Side-chain preferences of a minibinder against a glyoxalase-like domain protein

A tryptophan stands out on one strand of the target, a glyoxalase-like domain protein from Streptomyces, beside a largely hydrophobic stretch of sheet bordered by loops. The binder is a 72-residue miniprotein. Every structure and binding outcome described here is computed rather than measured.

Target sequence: MTGIVATTAMVRDLTRSASWYCEVLDLQFIREFTVDGAVWGVVLHDRDADFVIVLQDLSTVPGVRDLHGSRPLVLNAPSRETVENLAGRFGGLGLDPRGPVTDPDGTVVDVVDPDGIILRVRHVTSPPDTGFQGVAYDADGTVTGIYATPALDVATP

Starting binder: SEREELLRRVKRVLKRMDQLAEFFLEYFKDKGLTVEKEVEESEDGKEVTLVLIIRDKNGNVVLQDTYLLEES

Here is the predicted structure of the unmutated complex.
Amino acid sequence: MTGIVATTAMVRDLTRSASWYCEVLDLQFIREFTVDGAVWGVVLHDRDADFVIVLQDLSTVPGVRDLHGSRPLVLNAPSRETVENLAGRFGGLGLDPRGPVTDPDGTVVDVVDPDGIILRVRHVTSPPDTGFQGVAYDADGTVTGIYATPALDVATP
Amino acid sequence: SEREELLRRVKRVLKRMDQLAEFFLEYFKDKGLTVEKEVEESEDGKEVTLVLIIRDKNGNVVLQDTYLLEES
């Protein structure tokens, strides 16, 4: 809300990805970085929300292991309505979004970028503060219970 | 040598980290951002980990970017 949020991604085609993110998220292309005549990175900015996406050309960083591979890019939205509006925009652009899905914890929509990176836009609701919550699942992934006392002996301040 | 090539790639990534840090410090100049850079070499000298951390004035992480470079 009051701070800058930035995230990075390694992409295979800077021009294609920058165009995609600018169109999909209505961002402004505000900076590019060059070394020896080659552009290695770009900065996309939402001036109203003060968030930044930095894209780096995967081919210009030789030998770097991609530690950000299949992890989604997560953007926090100020409201459920914002997530739902973006989901409509994604559908209108033909991006085949997954969602929106709303549950007590919030609302989320996913789209896939040109490199297969999941872009996740979410709004997290503020449930009543109950402190710790444990969640039990069966082998099929179904919630079977909620519990209040941690099973792990984690030392806390 | 492979060691020398690794070090050249490390220098290249450090310059890119500097360019990115300079962008944040200039573009958001009134936000009180700080930049931390860490370089860690493995015991055998065959791997280098580079970390860029940008924090706001309250210490919250604005950006963390990590690079692992290995001899090829």

The binder's first helix lays Leu20, Phe23, Phe24 and Tyr27 across the target's sheet, while its third strand meets target Ala6, Thr8 and the loop around Arg65. Each variant mutates the incumbent, the best binder so far, and its mutations are kept only if it ranks higher.

Phe23 to Leu with Leu63 to Phe ranks far worse than the starting design. The original helix ring lies against target Ile30, Arg31, Phe33 and Val43, and the strand leucine against target Ala6, Thr7 and Thr8. The variant cannot be placed reliably, so its contacts are unknown.

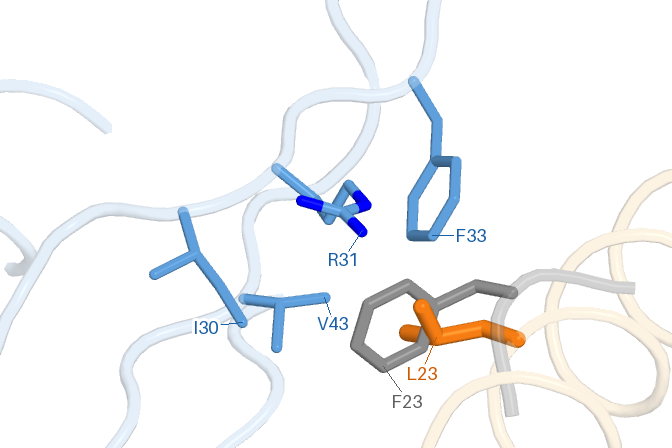
Phe23 to Leu near target Ile30, Arg31, Phe33 and Val43, with the old side chain gray, the new orange and target residues blue. The close-ups each come from a single predicted structure, whose polar contacts are dashed; a bond that most other predictions lack is treated as absent in the text.

Leu68 to Gln with Leu69 to Asn ranks lower. Binder position 68 loses its packing and backbone hydrogen bond with target Arg65 and meets target Leu67, while Asn69 only grazes target Val64. Polar amides may cover this loop less well than leucines.

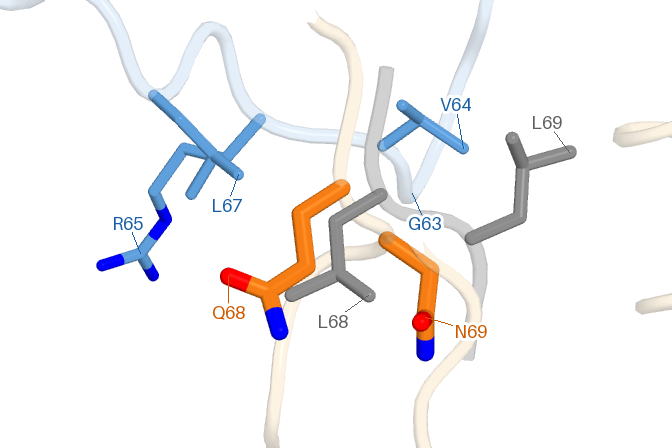
Leu68 to Gln and Leu69 to Asn near target Val64, Arg65 and Leu67.

For Arg16 to Phe with Val62 to Ile, the predicted effect is negative. Binder position 16 trades hydrogen bonds to target Thr60 for packing against target Phe33, Gly41 and Gln56, still touching Trp40. Binder positions 62 and 68 lose backbone hydrogen bonds to target Ala6 and Arg65, respectively. Neither mutation can be blamed alone.

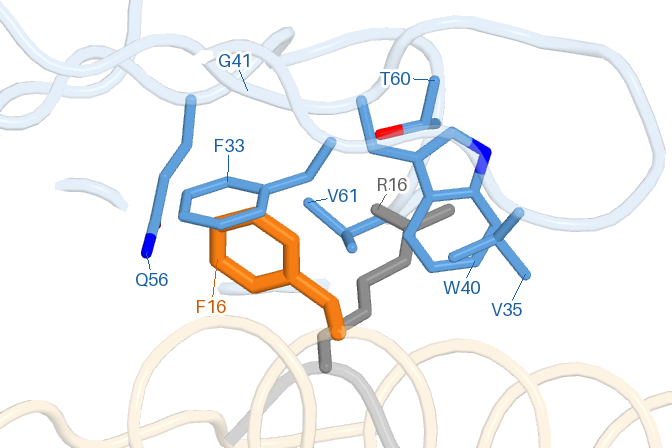
Arg16 to Phe near target Phe33, Trp40 and Thr60.

Phe23 to Met with Phe28 to Ile is expected to reduce affinity sharply. Two rings disappear, one from the helix and one from a binder loop that covers target Ile4 and Val52. No dependable complex emerges, perhaps because the replacements lack broad, flat faces.

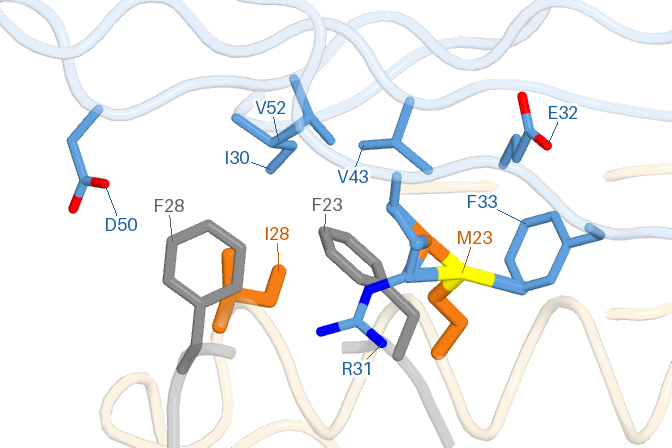
Phe23 to Met and Phe28 to Ile near target Ile30, Phe33 and Val52.

Arg16 to Ala with Phe23 to Tyr ranks far lower, and its placement is uncertain. Alanine cannot reproduce the arginine's contacts with target Trp40 and Thr60, and tyrosine adds a hydroxyl that may be costly to bury near target Val43.

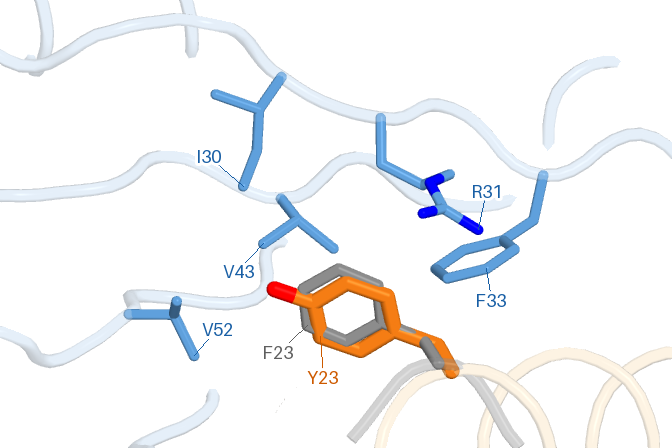
Phe23 to Tyr near target Ile30, Phe33 and Val43.

The variant combining Gln19 to Ser and Tyr67 to Val is expected to be a much weaker binder. In the incumbent, Gln19 hydrogen-bonds to target Trp40, and Tyr67 to target Gln56 while covering target Met10 and Val64. The shorter replacements probably cannot reach, though no trustworthy model shows this.

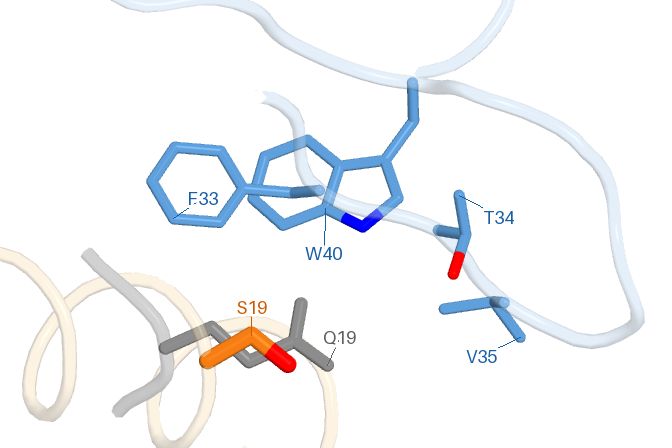
Gln19 to Ser near target Phe33 and Trp40.

Gln19 to Thr with Leu63 to His ranks worse. Threonine shortens the side chain that reaches target Trp40, and histidine brings a polar ring to the position facing target Ala6. Either could be unfavorable, but the binding geometry is unresolved.

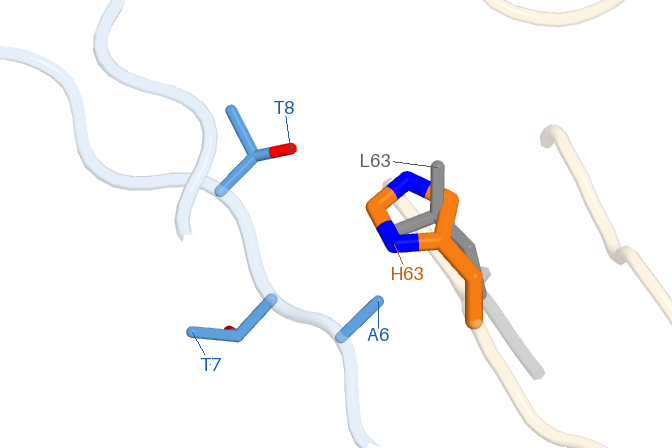
Leu63 to His near target Ala6, Thr7 and Thr8.

Val13 to Met with Leu69 to Phe ranks better, and this variant becomes the incumbent. Methionine reaches target Val61, which valine only brushes, and phenylalanine maintains the contact with target Val64. Binder Thr66 gains a backbone hydrogen bond to target Leu67, although binder Asp65 loses its bond to target Gln56. The larger hydrophobic pair plausibly fits this loop more closely.

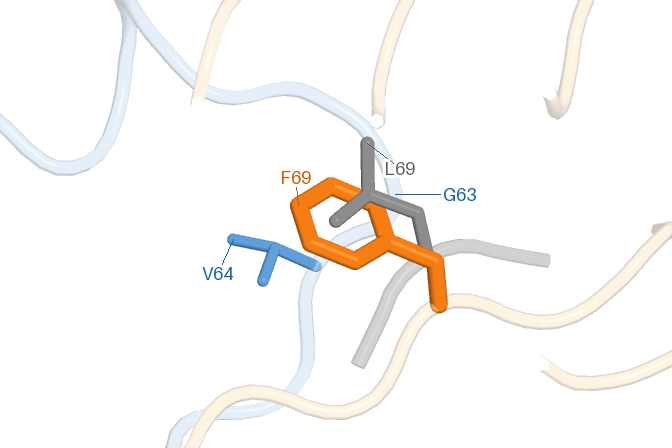
Leu69 to Phe near target Gly63 and Val64.

Leu33 to Trp with Leu68 to Glu has a strongly negative predicted effect. The leucines rest on target Ile4 and on target Arg65 and Leu67, respectively. Bulk at the first or charge at the second may disrupt this packing, but the prediction gives no reliable arrangement.

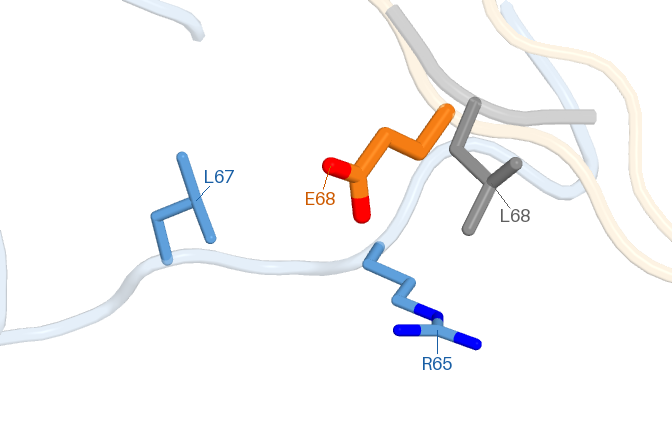
Leu68 to Glu near target Arg65 and Leu67.

Arg16 to Phe with Asp65 to Asn is expected to enhance affinity, and both mutations join the incumbent. The ring again settles against target Phe33, Trp40, Gly41 and Gln56, while Asn65 preserves the hydrogen bond to target Thr8. The binder shifts, and its Arg12 gains a salt bridge to target Asp36 and contact with target Val35 and Trp40. Binder Met13 leaves target Val61, and binder Gln19 leaves target Trp40. Since Phe16 also appears in a lower-ranking variant, its value seems to depend on the accompanying mutations.

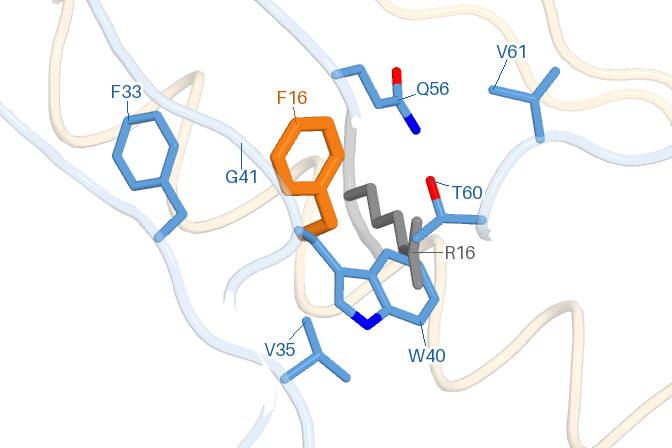
Arg16 to Phe near target Phe33, Trp40, Gly41 and Gln56.

Phe16 to Leu with Phe23 to Val ranks far worse than the new incumbent. Both binder rings that touch target Phe33 give way to smaller aliphatic groups, which probably cover too little surface, and no convincing complex is predicted.

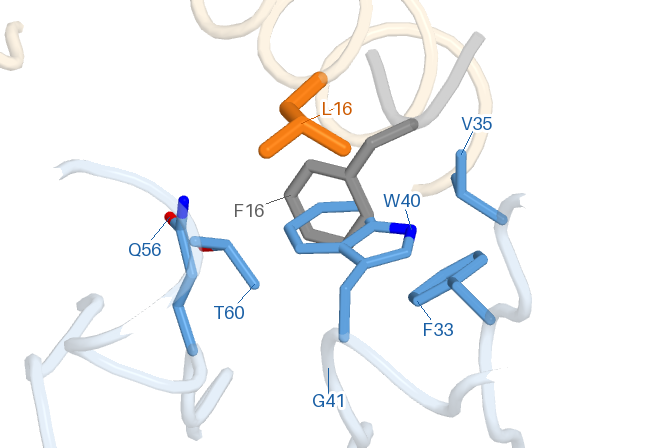
Phe16 to Leu near target Phe33 and Trp40.

Arg12 to Val with Phe16 to Tyr is expected to reduce affinity. Valine makes no consistent contact, and target Asp36 loses its salt bridges to binder Arg12 and Lys15. Tyrosine touches target Val35 and Trp40 but leaves Phe33, Gly41 and Gln56, suggesting that its hydroxyl fits poorly there.

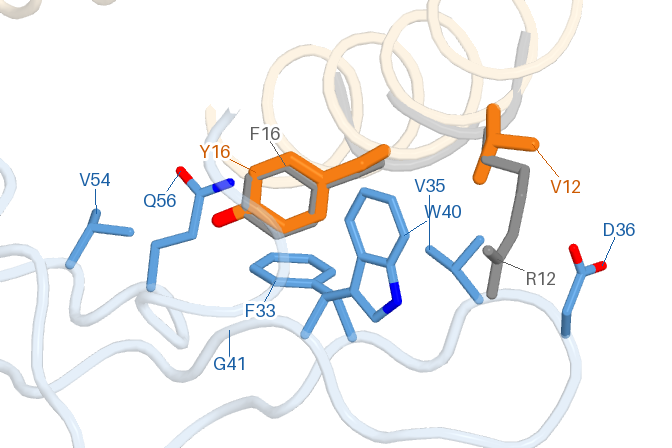
Arg12 to Val and Phe16 to Tyr near target Val35, Asp36 and Trp40.

Phe16 to Gln with Glu38 to Tyr ranks lower. Glutamine retains only target Trp40, and binder Arg12 loses its packing against target Val35 and Trp40. Binder position 38 has no stable target partner in either form, so the missing ring at 16 is the likelier cause.

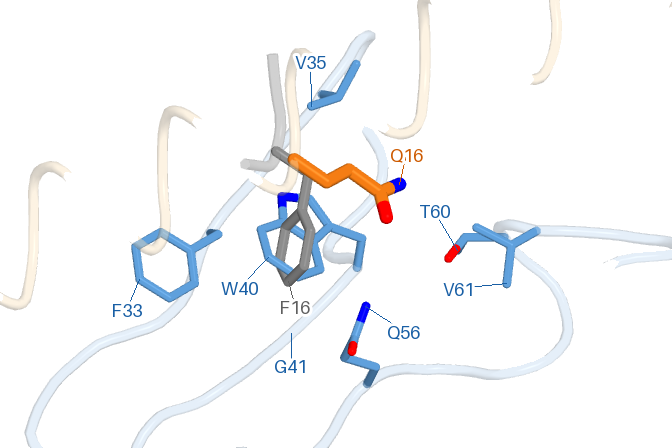
Phe16 to Gln near target Phe33, Trp40 and Gln56.

With Phe16 to Leu and Gln19 to Tyr, the design is expected to be a far weaker binder. Leucine reaches only target Trp40, and binder Arg12 loses its salt bridge to target Asp36. Tyr19 lies against target Phe33 and Val35 but lacks the glutamine's hydrogen bond to the backbone of target Thr34. A ring here apparently cannot substitute for one at 16.

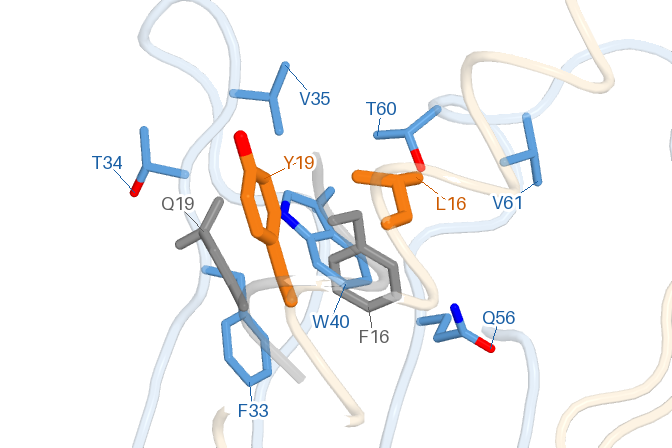
Phe16 to Leu and Gln19 to Tyr near target Phe33, Thr34 and Trp40.

Phe16 to Pro with Phe69 to Leu ranks much lower. Proline touches only target Trp40, binder position 69 moves from target Pro62 to Val64, and the binder shifts, separating its Arg12 from target Val35, Asp36 and Trp40. Proline also lacks a backbone amide hydrogen and may distort the helix.

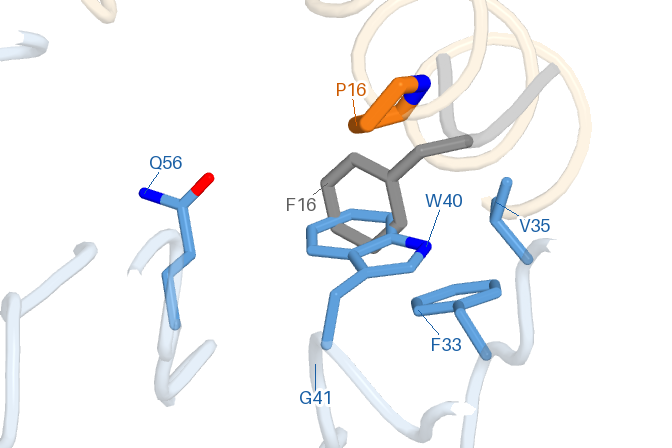
Phe16 to Pro near target Phe33, Trp40 and Gly41.

The predicted effect of Phe28 to Ile with Lys57 to His is negative. Isoleucine keeps target Ile4 but loses Val52, while histidine gives up only a glancing contact with target Met1 and Thr2. The shorter reach at binder position 28 seems the more probable explanation.

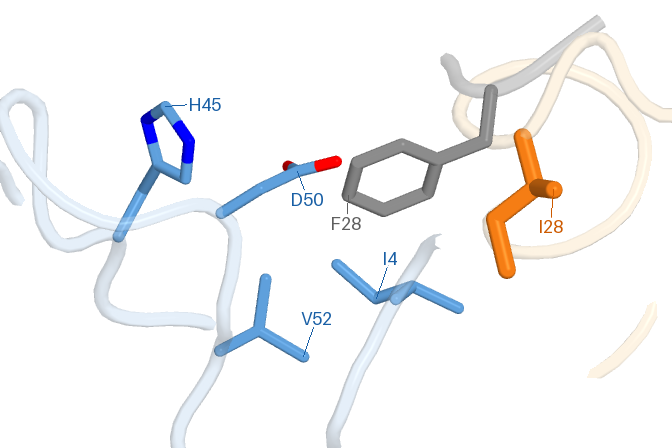
Phe28 to Ile near target Ile4 and Val52.

Phe16 to Tyr with Leu63 to Phe is expected to reduce affinity greatly. Tyrosine again leaves target Phe33, Gly41 and Gln56, lying against Val35, Trp40 and Thr60. Binder Phe63 exchanges target Thr7 for Val54, which binder Phe24 no longer touches, so the two rings may compete for space.

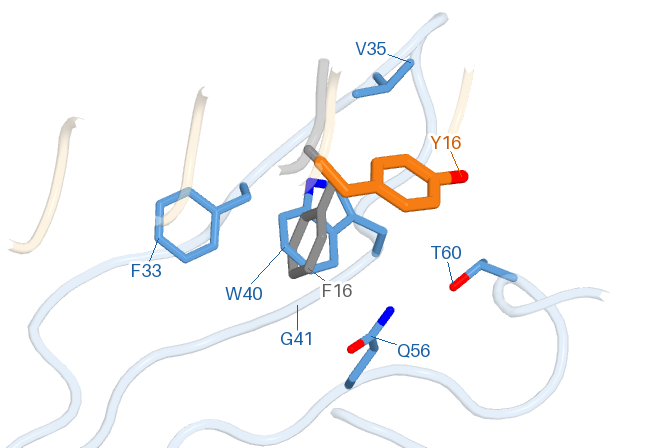
Phe16 to Tyr near target Val35, Trp40 and Thr60.

Met13 to Thr with Glu36 to Asn ranks worse. Methionine rests against target Trp40 in the incumbent, whereas threonine scarcely reaches it. Binder position 36 makes no lasting contact before or after, which points to lost packing at 13.

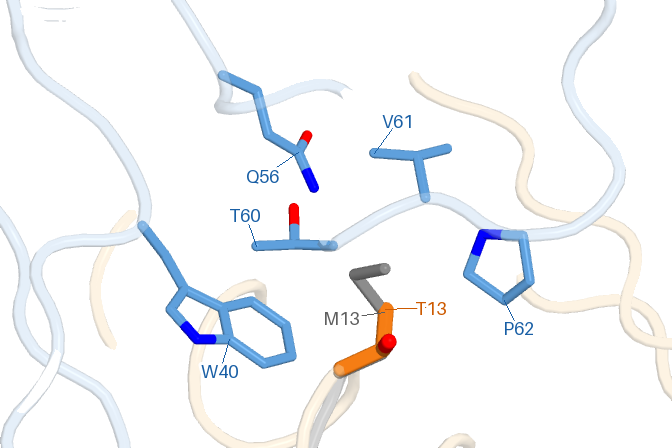
Met13 to Thr near target Trp40 and Thr60.

The best design overall carries Val13 to Met, Arg16 to Phe, Asp65 to Asn and Leu69 to Phe. It ranks far better than the start, and its interface is predicted with confidence.

Final binder: SEREELLRRVKRMLKFMDQLAEFFLEYFKDKGLTVEKEVEESEDGKEVTLVLIIRDKNGNVVLQNTYLFEES

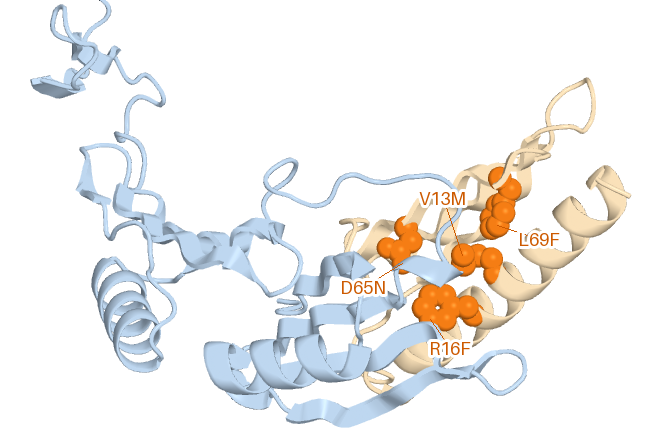
The final complex, with the target pale blue, the binder pale orange and side chains that differ from the start as orange spheres.

The predictions favor a binder helix that covers the target's sheet with aromatic rings. Phenylalanine suits binder position 16, between target Phe33 and Trp40, as well as position 23, over target Ile30 and Val43, and loop position 28, spanning target Ile4 and Val52. Binder Leu20, Phe24 and Tyr27 complete this face but are never varied. At the rim, the models favor a long hydrophobic side chain at 13, positive charges at 12 and 15 facing target Asp36, and glutamine at 19. Along the binder's third strand they favor leucine at 63, hydrogen bonds from Asn65 and Tyr67 to target Thr8 and Gln56, and hydrophobic residues at 68 and 69.

Because mutations come in pairs, each individual preference is an inference. With that limit, the predictions argue against replacing binder Phe23, exchanging Phe16 for tyrosine or a smaller residue, shortening the side chains at 12, 13, 19, 28 or 67, placing a ring at 63, and making 68 and 69 polar.